Student: A methionine sits among acidic residues on a helix of our target, a type II toxin-antitoxin system HicB family antitoxin from Lactobacillaceae. What does this surface need from a nanobody?

The target: MTQDQILVYPTIFEKNTDDPSGYYYTVTSPNIDGMVTEGTTRAEAALMAVDAIATMLDGEVYPPAQDPSDWQLAANESIVTLPLT

The starting nanobody: QVQLVESGGGLVQAGGSLRLSCAASGYTDSANTMGWYRQAPGKERELVAGIANRADFTYYADSVKGRFTISRDNAKNTVYLQMNSLKPEDTAVYYCAALQFTPSIDRYWGQGTQVTVSS

Co-folded model of the target and the binder:
Amino acid sequence: MTQDQILVYPTIFEKNTDDPSGYYYTVTSPNIDGMVTEGTTRAEAALMAVDAIATMLDGEVYPPAQDPSDWQLAANESIVTLPLT
Amino acid sequence: QVQLVESGGGLVQAGGSLRLSCAASGYTDSANTMGWYRQAPGKERELVAGIANRADFTYYADSVKGRFTISRDNAKNTVYLQMNSLKPEDTAVYYCAALQFTPSIDRYWGQGTQVTVSS
């Protein structure tokens, strides 16, 4: 989907493999202070993260999207940019 | 407490269409992230389509993208899955789920509705 004016935020997906129940993903973002959610697949985690960001920003001034190229990522982490609009 | 009731399943020929509905009750003022999952015999339950509550965001599994459409009617507290161009590999029990945002995810499931696609 090509979108001209979408609000997007970079997030960090951490794959957690040490859980006795199997692996799952935790989603955080240095751009969105205090946001954390999870899912058992990347797709589920993305869906939950979009709603978590939207919930936390409700009634707030939206922060500018940061450039994640400087973020320090662990080996089990990846950047995923999520659209809110 | 949340109750989810799926409907609209049945037997359909390949290439046909079905529309699944998921009516939620027990809520008056909260909407949730909603998803349709399916489980074929001997396989794990998989997320097929999801719809965000507070953002304009939908998800589709690659196997159904372009054929299935998820939508929501908040006035009726109902989520729909329009399934077009059905294939025998779409045969499964389809479950509606409501997902609550928490530090951990709580999932509330319906009873499921059988979809059978004959060749």

Tutor: The structures and binding effects here all come from computation, not measurement. Numbering runs sequentially along each chain, with no antibody scheme.

Student: What does D56->G in the binder's CDR2 do?

Tutor: The starting design has no reliable pose, so D56 has no known partners. The mutation is predicted to impair binding. The pose stays uncertain, leaving no structural explanation.

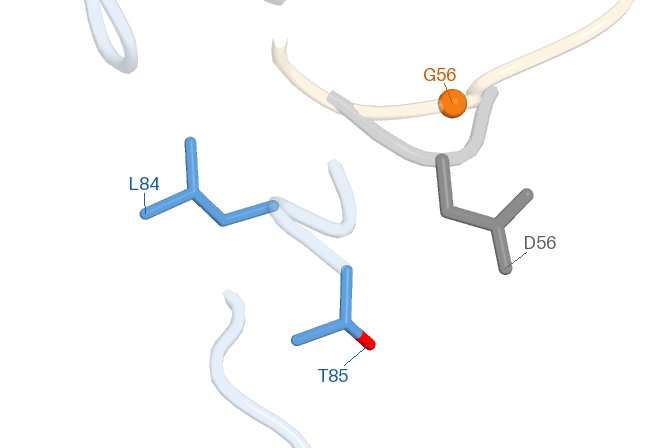
D56->G near target L84 and T85, with the old side chain gray, the new orange and target residues blue. These views use one predicted model apiece and draw its polar contacts as dashes; the description keeps to bonds found in a majority of the models.

Student: And A52->E + F101->L?

Tutor: These CDR2 and CDR3 residues also lack defined contacts. This design is a poorer predicted binder, and it too has no settled placement.

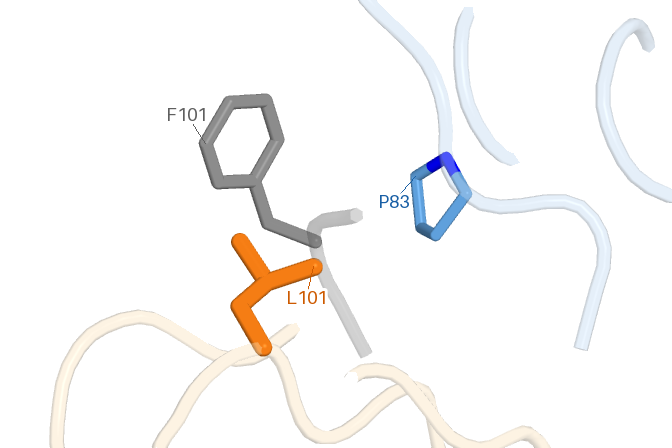
F101->L with target P83.

Student: What about A52->T + A55->P + S104->Y, in the same loops?

Tutor: Their original partners are likewise unknown. Together the mutations are predicted to impair binding, with no dependable structure to show why.

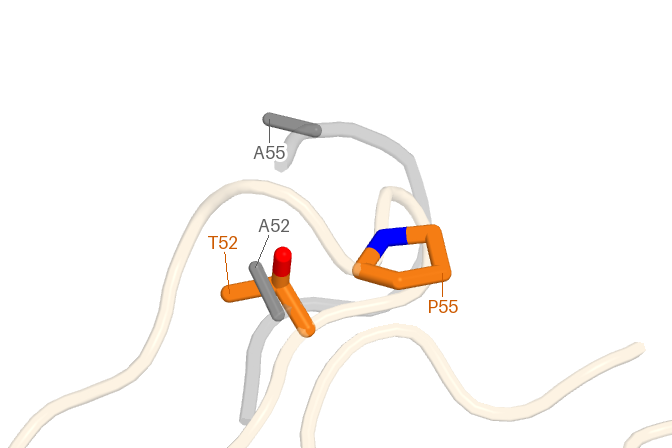
A55->P and A52->T in the binder.

Student: How does T33->V in CDR1 fare?

Tutor: T33 has no assignable contacts either. The design is a better predicted binder and becomes the parent sequence. A credible pose emerges, with V33 against target L47 and M48. Replacing a hydroxyl with a methyl probably suits that hydrophobic patch.

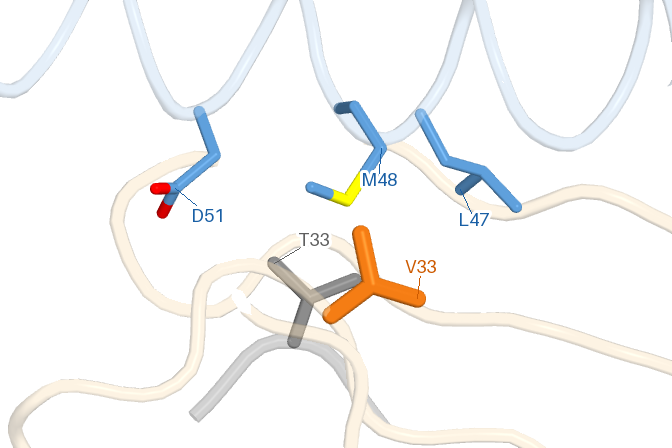
T33->V with target L47, M48 and D51.

Student: What happens with R54->S + F57->Q + F101->Y?

Tutor: Binder R54 hydrogen-bonds to target D51 and T55 and forms a salt bridge with D58. F57 lies against target A46, L47, V50 and P83, and F101 against target V36, T37 and E38. The result is a far poorer predicted binder that cannot be placed reliably. Losing the charge or the F57 ring could be responsible, but neither is isolated.

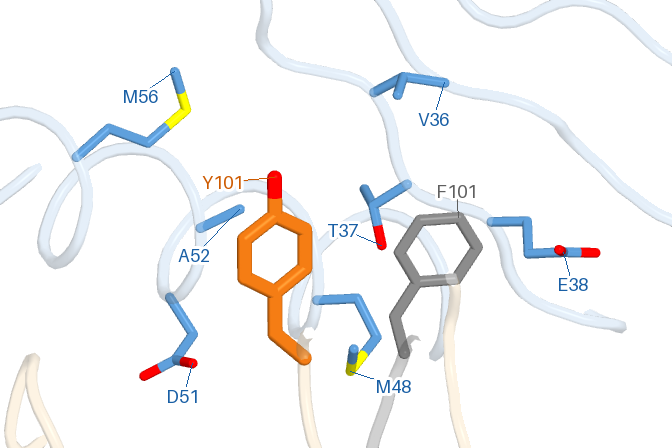
F101->Y with target residues including V36, T37, E38 and M48.

Student: And A55->V + S104->A + R107->A?

Tutor: A55 grazes target V50, A54 and L84, and S104 grazes target E38. R107 hydrogen-bonds to target T40 and pairs with E44. The combination is predicted to impair binding greatly, and the pose becomes uncertain. Removing that salt bridge is a plausible cause.

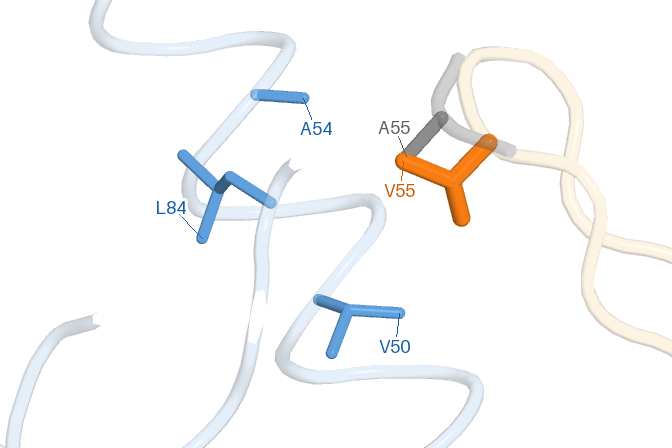
A55->V with target V50, A54 and L84.

Student: What about A55->V + L99->I + I105->V?

Tutor: Besides A55's light contacts, L99 rests on target E44 and M48. I105 meets target E38 and M48, with a backbone hydrogen bond to E38. This is a much poorer predicted binder, without a trustworthy pose. Side-chain shape may matter around M48, though A55->V, shared with the previous design, could also contribute.

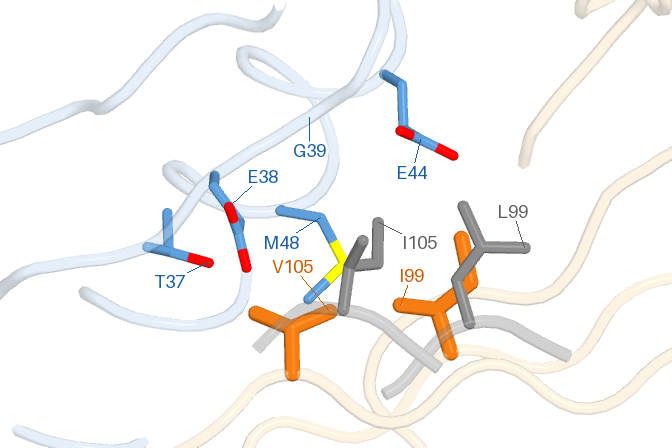
I105->V and L99->I with target E38, G39, E44 and M48.

Student: How about D56->E + F57->M?

Tutor: D56 only brushes target T85, while F57 covers the patch around target L47 and V50. The pair is predicted to impair binding severely. No clear pose remains, perhaps because flexible methionine substitutes badly for a flat ring.

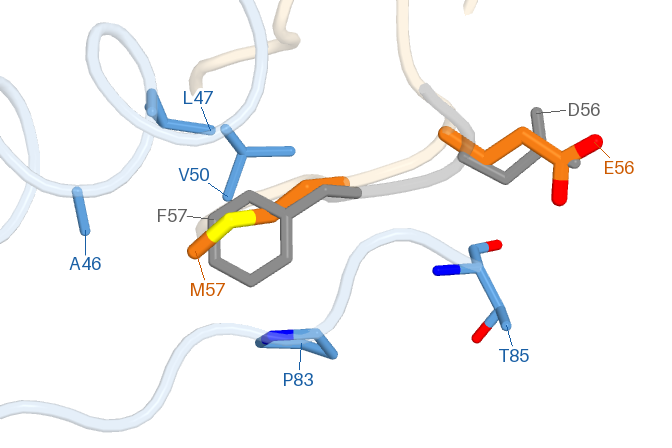
F57->M and D56->E with target A46, L47, V50, P83 and T85.

Student: What does G50->K do alone?

Tutor: Binder G50 just reaches target L47. Lysine makes a far poorer predicted binder, with no secure placement. There is probably little room for a long, charged side chain here.

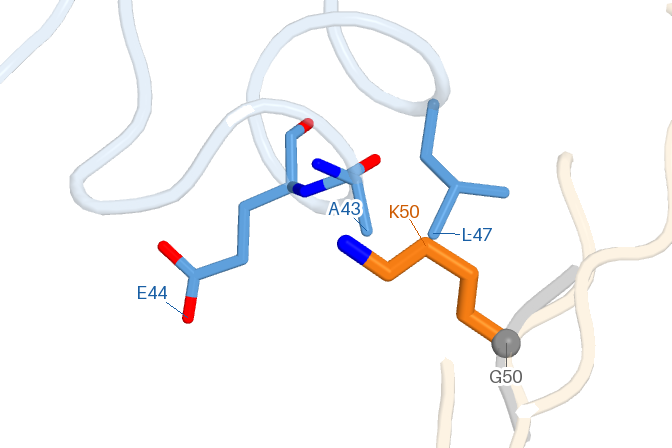
G50->K with target A43, E44 and L47.

Student: And S104->G + I105->L?

Tutor: S104 skims target E38, and I105 contacts target E38 and M48. These mutations are predicted to improve binding and join the parent sequence. G104 still skims E38, while L105 settles against target G39 and M48 without the backbone hydrogen bond. Binder R54 also switches its salt bridge from target D58 to D51. Leucine may fit better, or glycine may relax the loop.

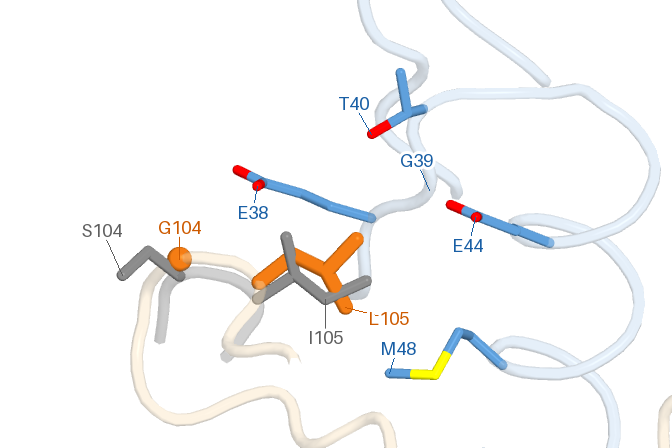
I105->L and S104->G with target E38, G39 and M48.

Student: What comes of I51->R + F101->Y?

Tutor: Binder I51 has marginal contact with target L47, and F101 lies along target V36, T37 and E38. We get a better predicted binder, so both mutations carry forward. The new residues keep the same partners, so the contacts don't explain the gain. Tyrosine is evidently acceptable here, which suggests the earlier design containing it suffers from R54->S or F57->Q.

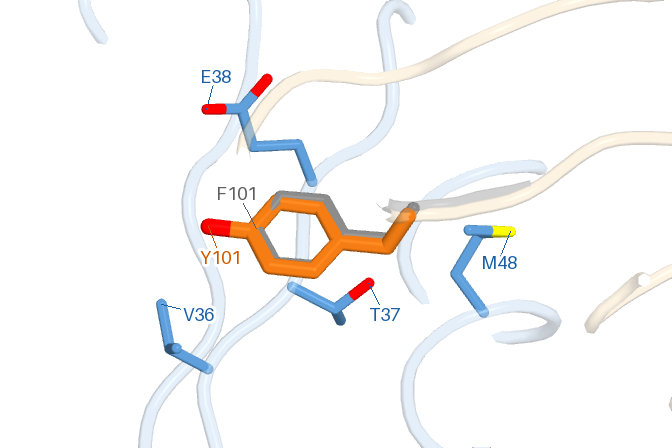
F101->Y with target V36, T37, E38 and M48.

Student: What about R51->I + F57->Q?

Tutor: R51 brushes target L47, and F57 spans target A46, L47, V50 and P83. This design is a far poorer predicted binder. I51 still brushes L47. Q57 keeps only target V50 and adds a hydrogen bond to T85, while binder A55 closes against V50. Since isoleucine serves in earlier parent sequences, lost aromatic packing is the likelier cause.

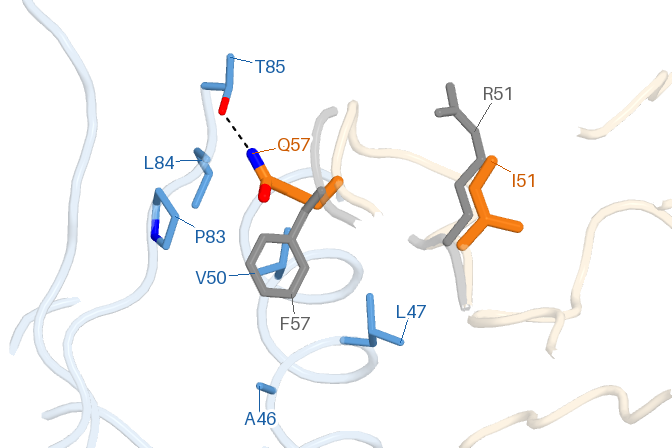
F57->Q and R51->I with target A46, L47, V50, P83 and T85.

Student: How does N53->S + Y59->L + R107->K compare?

Tutor: N53 makes a backbone hydrogen bond to target D51, Y59 sits against target A43 and L47, and R107 engages target T40 and E44. The trio is predicted to improve binding, giving a new parent sequence. All those interactions persist. A subtly better fit is possible, but no single mutation can take the credit.

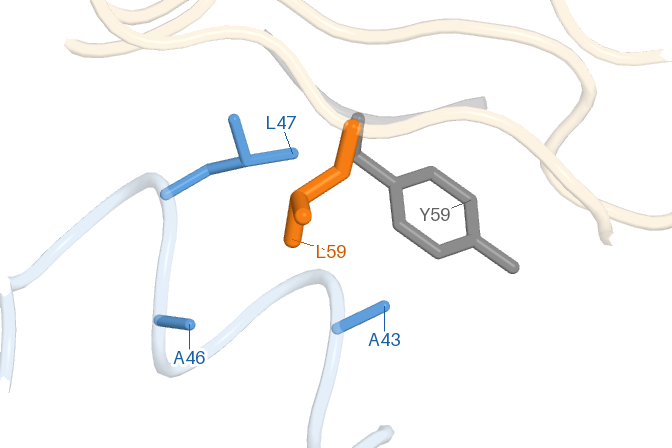
Y59->L with target A43, A46 and L47.

Student: And S53->R + R54->K?

Tutor: Both old residues make backbone hydrogen bonds to target D51. R54 also forms a salt bridge with it and leans on target T55. The change is predicted to impair binding. The backbone bonds survive, but K54 loses T55 and pairs with target D58 instead, so positive charge alone seems insufficient.

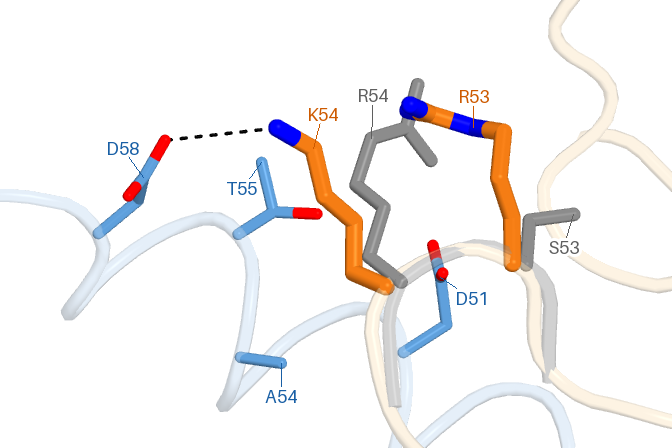
R54->K and S53->R with target D51, A54, T55 and D58.

Student: What does R51->K + A52->F + Y101->N give?

Tutor: R51 grazes target L47, binder A52 nestles against target V50 and D51, and Y101 covers target V36 to E38. It gives a much poorer predicted binder whose placement is unresolved. Phenylalanine might crowd the helix, and asparagine might cover too little surface.

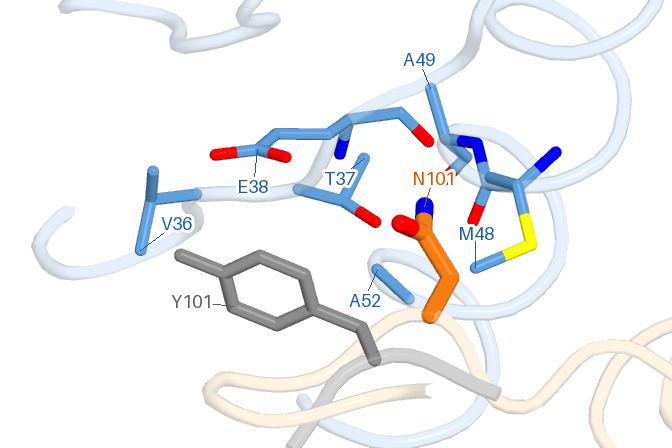
Y101->N with target residues including V36, T37, E38 and M48.

Student: And G50->P + R54->G + G104->A?

Tutor: G50 and G104 lightly contact target L47 and E38 respectively, and R54 holds target D51 and T55. These mutations are predicted to impair binding sharply, leaving no reliable pose. Losing arginine's side chain or constraining either glycine position could explain it.

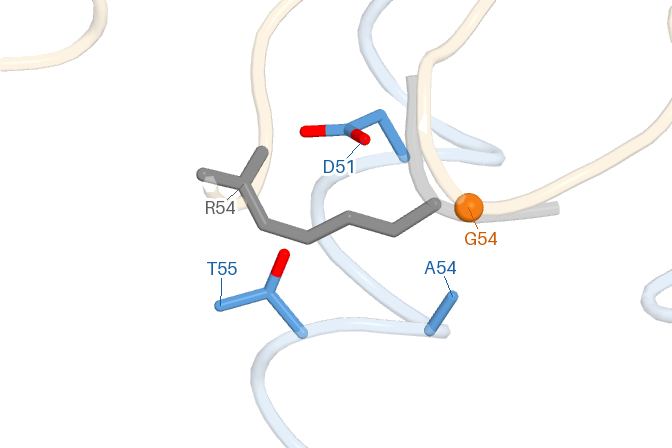
R54->G with target D51, A54 and T55.

Student: Which design is best overall?

Tutor: The one carrying T33->V + I51->R + N53->S + Y59->L + F101->Y + S104->G + I105->L + R107->K. It is a far better predicted binder than the start, with a confidently modelled interface.

Its sequence: QVQLVESGGGLVQAGGSLRLSCAASGYTDSANVMGWYRQAPGKERELVAGRASRADFTLYADSVKGRFTISRDNAKNTVYLQMNSLKPEDTAVYYCAALQYTPGLDKYWGQGTQVTVSS

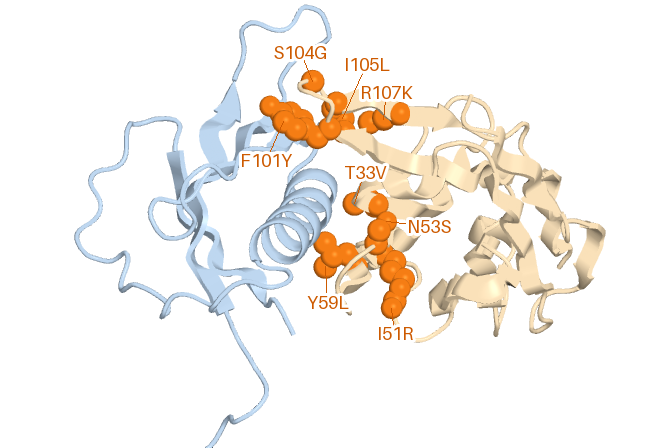
The final complex, with the target pale blue, the binder pale orange and side chains that differ from the start as orange spheres.

Student: So what does this target want from a binder?

Tutor: The predictions favor hydrophobic cover around target L47 and M48, supplied by binder V33, L59, L99, L105 and an aromatic F57. Only valine's benefit is shown in isolation. Another ring, at binder position 101, lies along target V36 to E38.

They also favor polar partners for the flanking acids. Target D51 receives hydrogen bonds from binder N32, S53 and R54, plus R54's salt bridge. Target E44 takes a hydrogen bond from framework Y37 and pairs with a positive side chain at binder position 107.

The predictions disfavor lysine at binder position 50. Less certainly, because the mutations come in groups, they argue against enlarging binder A52 or A55, replacing F57 or R54, and removing the ring at 101 or the charge at 107.